# Changing a minibinder's interface with a bacterial GYD domain protein

The target was a bacterial GYD domain-containing protein, and the starting design was a helical minibinder of 94 residues.

Target sequence: MNTYVALLNFTQQGLTNMHESPHRASAFRAAAKKSGCKVQHLLWTMGAHDGVIVFQAKEDAAATGLMMSLSALGNVHTSTMRAFDAAEFTALVEKAPKM

Starting design: SNEFLDDLKGVFEKEMDAFIKYAAKNKVPDNLLPFALASFVAGSKEYKKLTKKWAKKKGFKSAKEAEDSLVKAFEKVLQEIDFDAVWEKVKAAA

Predicted complex (target, then binder):
Amino acid sequence: MNTYVALLNFTQQGLTNMHESPHRASAFRAAAKKSGCKVQHLLWTMGAHDGVIVFQAKEDAAATGLMMSLSALGNVHTSTMRAFDAAEFTALVEKAPKM
Amino acid sequence: SNEFLDDLKGVFEKEMDAFIKYAAKNKVPDNLLPFALASFVAGSKEYKKLTKKWAKKKGFKSAKEAEDSLVKAFEKVLQEIDFDAVWEKVKAAA
């Protein structure tokens, strides 16, 4: 399972219907489960972004498909990145060219 | 509570047949079914009646506070739904 971090910002539509955001988040968790994904964290945030989702998927195609489904509703823009935990990052460092 | 969760499951059960017909008519894609169902139920008269009923119970100040308490249960019910089975019913109704 690969880990992904999605940073979210409300669209104008999402801001207009902000009171429905918790129900939309519940729907996202169900959509993630249907796609074989696991939501680790789902939070509303302050600052440059309005929310963050940390989730796992088997592969990039599953993660991308889930995020495209969320984006298609028009309530958020997303910026999604592949993430690595300490064990995964250590393995990546071991594969890097030796200096 | 168990009573709260049972009432909410009842709302989803009442709305499901109408949702399947709606989803078939509007050609809702498989991958959007959880989003569409959530919107359909959250906007329904039955759900709004449930939030008002629970707002009057001891421990809630308003329909808004009752709805905030309902969101956790709402999530649980959605997580338990077999959306592959729902999709088969939507295709059959199309």

The site on the target ran from a loop, E20 to H23, into a helix bearing S26, F28, the small alanines A27, A30 and A31, and the positively charged R29, K33 and K34. Beside it lay S69, L70 and L73, from another helical stretch. The binder met this surface mainly with its second and fourth helices.

All structures and effects on binding described here were computed by a model, and none was measured.

## F40H, E75D and Q79M

In the binder's fourth helix, E75 lay against target S26 and formed a salt bridge with R29, while Q79 touched R29 and hydrogen-bonded to its backbone. Binder F40 had no steady contact.

Predicted affinity increased greatly, and all three changes were carried forward. The shorter D75 kept the salt bridge and added a hydrogen bond to target S26. M79 spread across target R29, A30 and K33, retaining a backbone hydrogen bond to K33, and binder L78 now reached A27 and A30. Methionine plausibly suited the alanine and the hydrocarbon stems of the charged residues. H40 made no steady contact, though no single change could be given the credit.

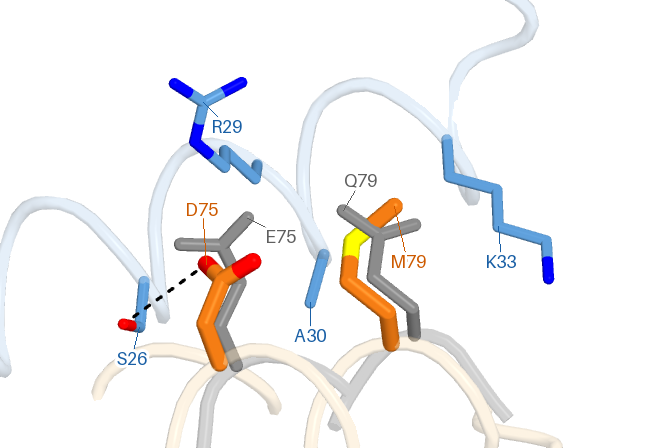
Q79M and E75D near target S26, R29, A30 and K33, with old side chains in gray, new ones in orange and target residues in blue. Only one of the repeated predictions is pictured each time, with dashes for its possible hydrogen bonds; the text counts only contacts that most of the models share.

## N31Y, Y47H and F83I

Binder N31 and Y47 hydrogen-bonded to target S69 and H23, respectively, and F83 rested on target K34.

Replacing them brought a large decrease in predicted affinity, and the model could not place the binder reliably. Disrupted hydrogen bonds or poorer cover for the lysine's stem may have contributed.

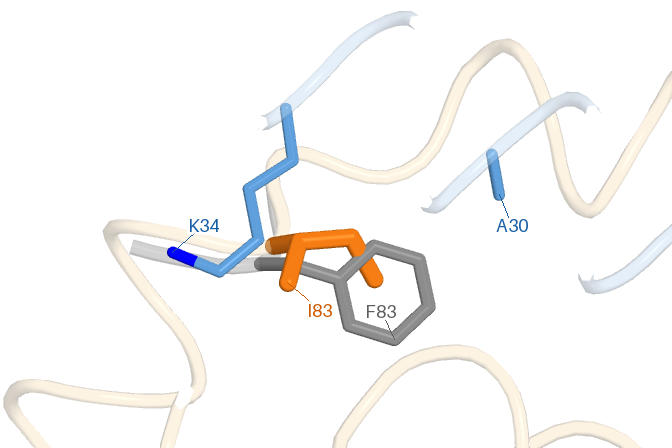
F83I beside target A30 and K34.

## F74S, D75W and M79Q

This candidate changed the fourth helix, where F74 touched target H23 and S26, D75 bonded to S26 and R29, and M79 covered R29, A30 and K33.

Predicted affinity decreased sharply. No dependable pose emerged, but tryptophan cannot form aspartate's salt bridge, and the other changes probably gave up nonpolar packing.

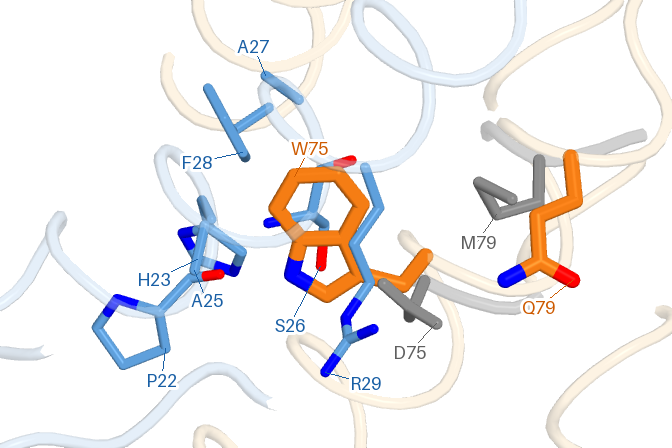
D75W and M79Q, laid onto the earlier design's pose, with target residues including H23, S26 and R29.

## D30Y, F35M and V71Y

Binder D30 paired with target K34, and V71 touched P22. Binder F35 sat among target A27, F28, A31, L70 and L73.

The result was a steep decrease in predicted affinity, with the binding position left uncertain. Flexible methionine may have filled that hydrophobic patch less well than a flat ring, although the lost charge at position 30 could also have mattered.

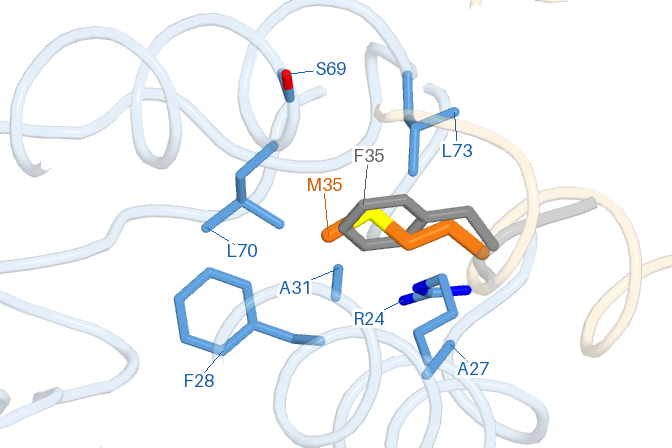
F35M among target residues including A27, F28, A31, L70 and L73.

## A38Y, Y47H and M79S

In the best design so far, A38 touched target A27, Y47 hydrogen-bonded to H23, and M79 lay over R29, A30 and K33.

This combination decreased predicted affinity by a wide margin. Y38 reached target H23 as well as A27, but H47 had no steady contact and S79 kept only the backbone bond to K33. The added tyrosine apparently could not make up for what the smaller side chains left uncovered.

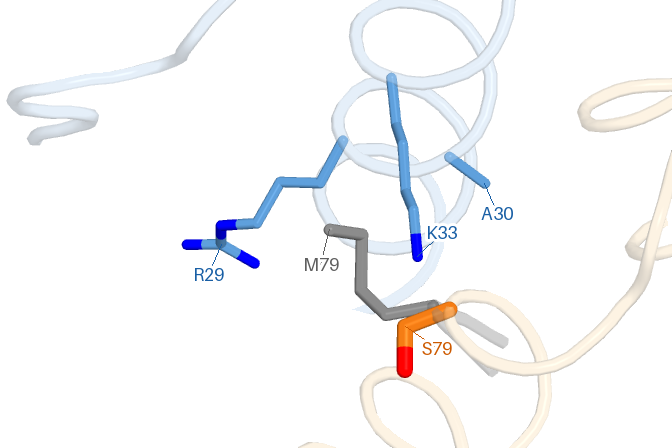
M79S opposite target R29, A30 and K33.

## F4H, A42E and K49E

Of these binder residues, only A42 in the second helix touched the target steadily, at H23.

Predicted affinity increased, making this the best design so far, and all three changes were kept. E42 still touched target H23 and extended to S21, forming a hydrogen bond. Binder Y47 lost its packing on H23 but kept its hydrogen bond, and F74 drew away from target S26. Glutamate's reach to the loop was the likeliest benefit, though H4 and E49, both without steady contacts, may have acted indirectly.

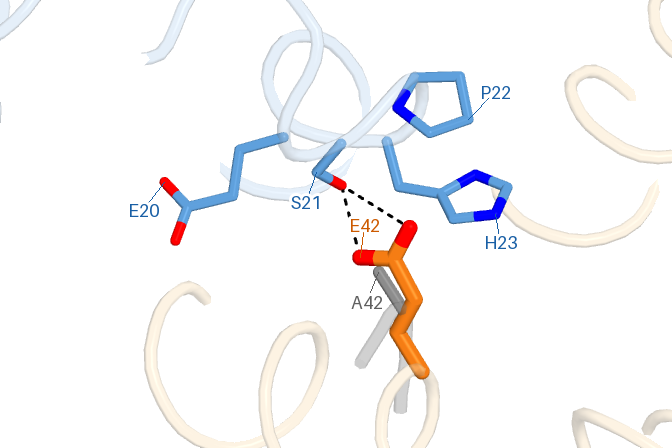
A42E beside target E20, S21, P22 and H23.

## L32V, F35E and D75E

Binder L32 leaned on target S69, F35 filled the neighboring hydrophobic patch, and D75 bonded to target S26 and R29.

A large decrease in predicted affinity followed. V32 added contact with target L73, but E35 reached only A27 and L73. E75 kept the salt bridge without the S26 hydrogen bond, and binder E42 lost its bond to S21. Placing a charge among nonpolar residues was probably costly.

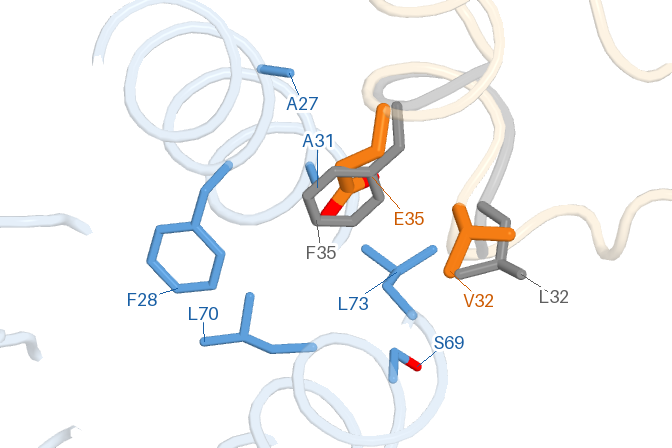
F35E and L32V with target A27, F28, A31, S69, L70 and L73.

## F35I, M79Y and F83L

These changes replaced the binder's ring in the hydrophobic patch, its methionine over target R29, A30 and K33, and its ring against target K34.

Predicted affinity decreased greatly, and the modelled complex was too uncertain to interpret. The replacements all offered nonpolar surface, which suggested that shape mattered too.

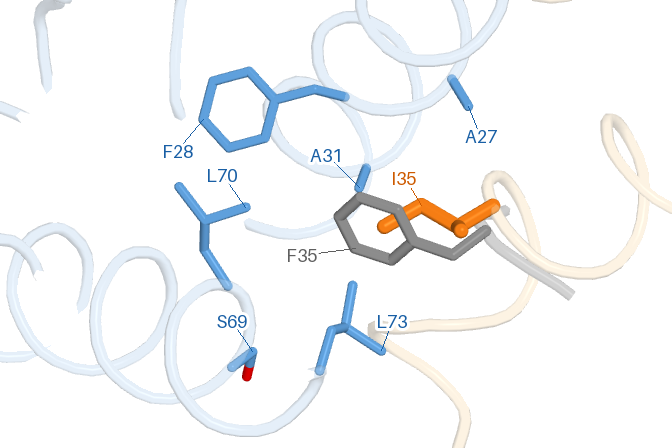
F35I facing target A27, F28, A31, S69, L70 and L73.

## Y47H, D75E and L78Y

Binder Y47 and D75 supplied hydrogen bonds to target H23 and S26, while L78 fitted against S26, A27 and A30.

Here predicted affinity showed a steep decrease. H47 only grazed target H23, E75 retained just the R29 salt bridge, and Y78 missed A30. Binder E42 lost its S21 bond and sat near the like charge of target E20. Longer side chains at 75 and 78 may have disturbed the close fit between the helices.

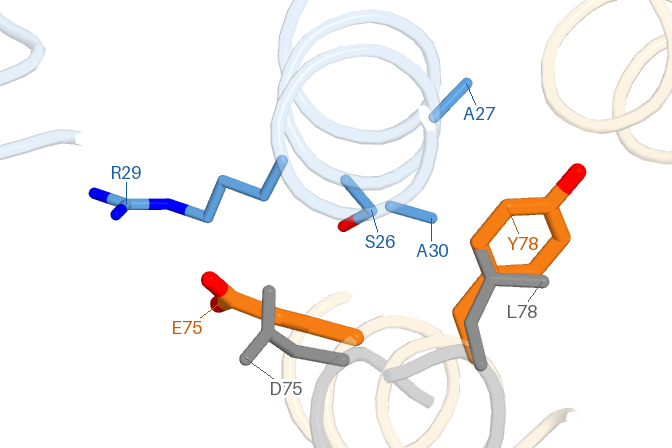
L78Y and D75E along target S26, A27, R29 and A30.

## N31S, P34V and F35T

In the binder's second helix, N31 bonded to target S69, P34 nestled against A30, A31 and K34, and F35 occupied the hydrophobic patch.

Changing all three sharply decreased predicted affinity and left no trustworthy pose. Threonine was probably too small and polar to stand in for phenylalanine, although its effect was not isolated.

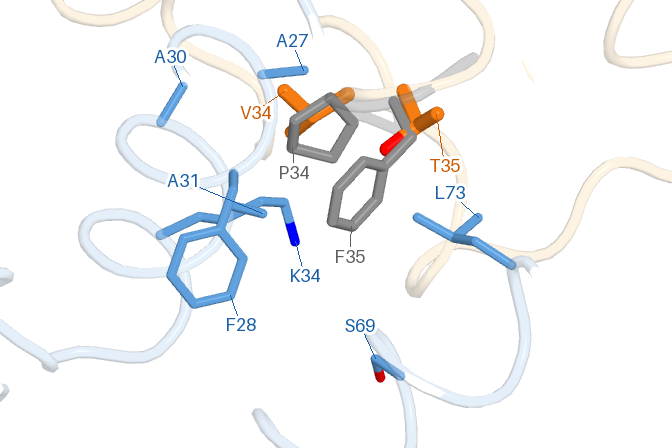
F35T and P34V near target residues including F28, A30, A31, K34 and L73.

## A24R, E67F and M79E

Binder A24 had no steady contact, E67 brushed target P22, and M79 covered target R29, A30 and K33.

The decrease in predicted affinity was large. R24 stayed out of steady contact and F67 settled on target P22, but E79 kept only the backbone bond to K33. It formed no salt bridge despite the positive charges nearby, suggesting that packing was more useful here than charge.

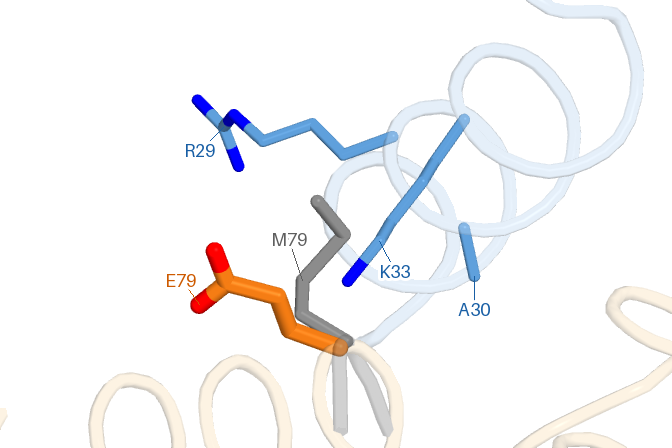
M79E next to target R29, A30 and K33.

## N31W, D75W and M79Y

Aromatic residues replaced binder N31, which bonded to target S69, along with D75 and M79, which together spanned the target helix from S26 to K33.

Predicted affinity decreased heavily, and the model found no convincing arrangement. The rings may have crowded the interface while removing well-matched polar groups.

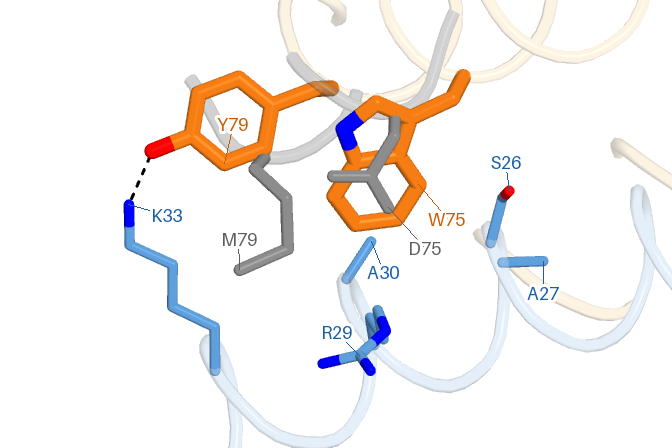
M79Y and D75W with target S26, A27, R29, A30 and K33.

## S39D, V71W and F74W

Binder V71 and F74 touched target P22 and H23, respectively, while S39 had no steady partner.

This candidate's predicted affinity decreased. The tryptophans kept the same partners, and D39 gained none. Binder E42 traded its bond to target S21 for one to H23 and lay near E20, while Y47 lost its H23 bond. The changes seemed to unsettle the polar contacts around the loop.

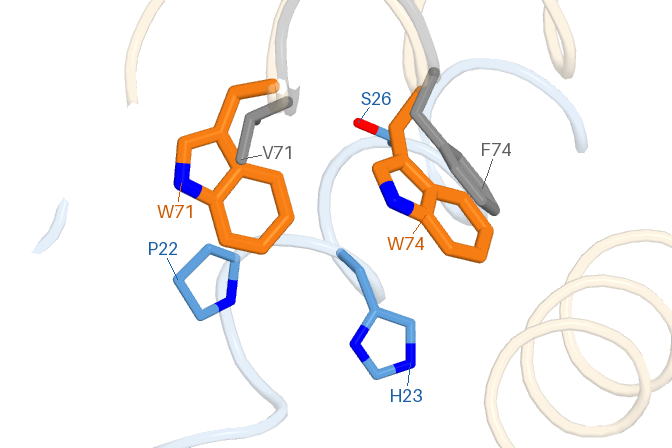
V71W and F74W beside target P22, H23 and S26.

## A38L, L70F and F74I

Binder A38 lightly touched target A27. The binder's own L70 skimmed target H23, on which F74 also rested.

Together the changes decreased predicted affinity. All three new side chains met target H23, and L38 also pressed on A27. However, binder E42 lost its S21 bond and H23 packing, and P34 came off target K34. Added bulk may have displaced more useful contacts.

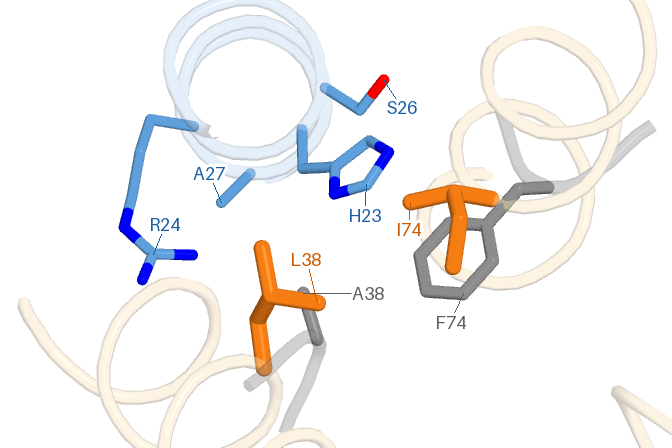
A38L and F74I around target H23, R24, S26 and A27.

## L32N, P34M and F74Q

Before these changes, binder L32 touched target S69, P34 sat against A30, A31 and K34, and F74 met H23.

Predicted affinity underwent a large decrease, and the binder's placement became unreliable. Polar amides may have weakened the packing, or methionine may have been too long for proline's spot.

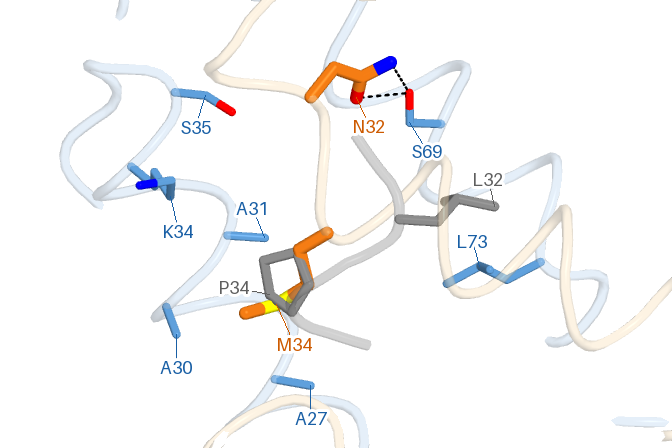
P34M and L32N with target residues including A30, A31, K34 and S69.

## D30N, P34A and F83M

All three original binder residues met target K34, D30 through a salt bridge and P34 and F83 through packing.

Predicted affinity decreased greatly. With no reliable pose to inspect, one possible explanation was that the lysine lost both a charge partner and its snug surroundings.

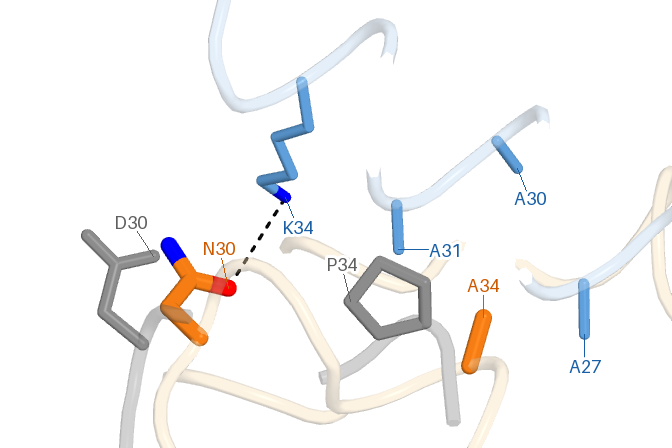
P34A and D30N near target A27, A30, A31 and K34.

## V71Y, F74L and M79Q

Along the binder's fourth helix, V71 touched target P22, F74 touched H23, and M79 lay across R29, A30 and K33.

The changes produced a sharp decrease in predicted affinity. Y71 added target H23 and L74 added S26, but Q79 held only the backbone bond to K33. Binder E42 also lost its S21 bond, and L78 left target A27. This was consistent with methionine suiting position 79 better than the original glutamine.

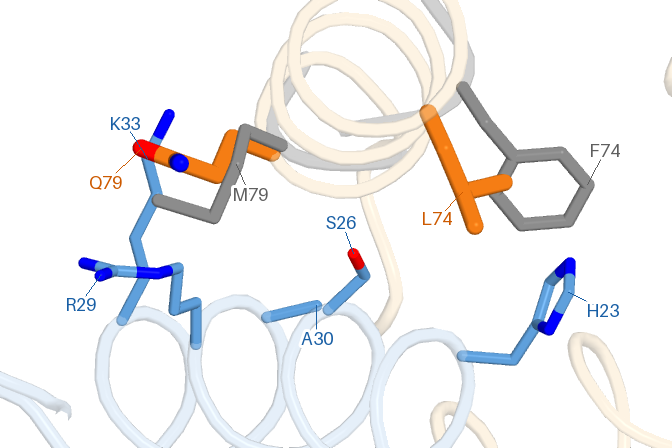
M79Q and F74L along target H23, S26, R29, A30 and K33.

## V71W, F74Y and F83Y

This candidate enlarged binder V71, F74 and F83, which rested on target P22, H23 and K34, respectively.

Predicted affinity decreased. Each replacement kept its partner and reached further, W71 to target H23, Y74 to S26 and Y83 to A30. Binder E42, however, lost its S21 bond and lay close to negatively charged target E20, which may have outweighed the extra packing.

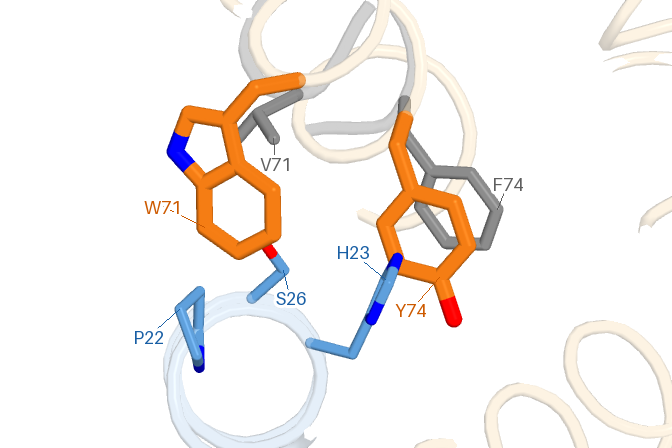
V71W and F74Y next to target P22, H23 and S26.

## F35V, E42I and E67M

Binder F35 filled the hydrophobic patch, E42 hydrogen-bonded to target S21, and E67 made glancing contact with target P22.

There was a large decrease in predicted affinity, and no pose could be trusted. Valine probably left the patch underfilled, and isoleucine's side chain cannot form a hydrogen bond.

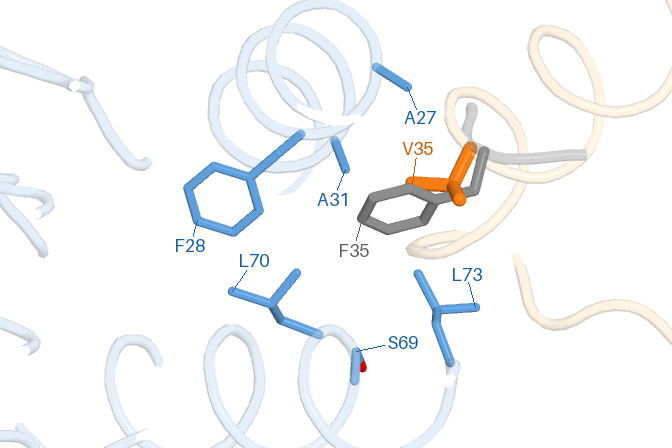
F35V opposite target A27, F28, A31, S69, L70 and L73.

## The final design

The best design overall carried F4H, F40H, A42E, K49E, E75D and Q79M. Its interface was modelled with confidence, and its predicted affinity was far above that of the start.

Final design: SNEHLDDLKGVFEKEMDAFIKYAAKNKVPDNLLPFALASHVEGSKEYKELTKKWAKKKGFKSAKEAEDSLVKAFDKVLMEIDFDAVWEKVKAAA

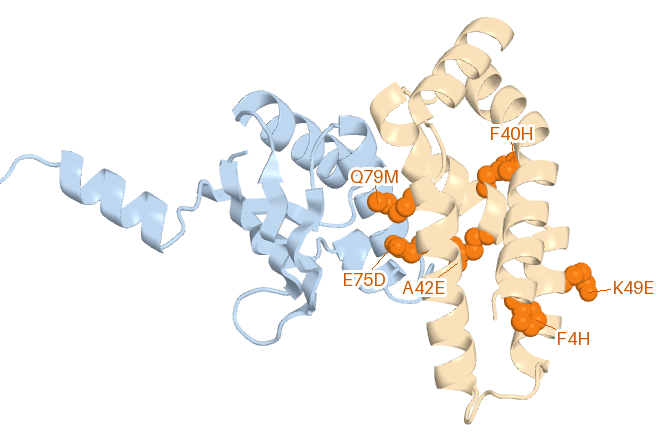
The whole final complex, with the target in pale blue, the binder in pale orange and side chains that differ from the start as orange spheres.

## What this target wants from a binder

Because changes always came in groups, the preferences at single positions are inferences. The predictions favored a closely fitted nonpolar center: phenylalanine at binder position 35 against target A27, F28, A31, L70 and L73, with proline at 34 and leucine at 78 over the target's alanines. They also favored methionine at 79 across target R29, A30 and K33. Every candidate that replaced F35, P34 or M79 had much lower predicted affinity.

Around that center, the predictions favored polar side chains of matching length. These were binder D75 for target S26 and R29, E42 for S21, Y47 for H23 and N31 for S69. Target K34 was met by the binder's acidic D30 and D84 and the ring of F83, while binder V71 and F74 covered target P22 and H23.

The predictions disfavored candidates that put a smaller or charged residue at 35, a polar one at 79, or extra bulk against the target loop. New packing there repeatedly came with the loss of the hydrogen bond from binder E42 to target S21, so the modelled advantage lay in keeping that polar contact intact.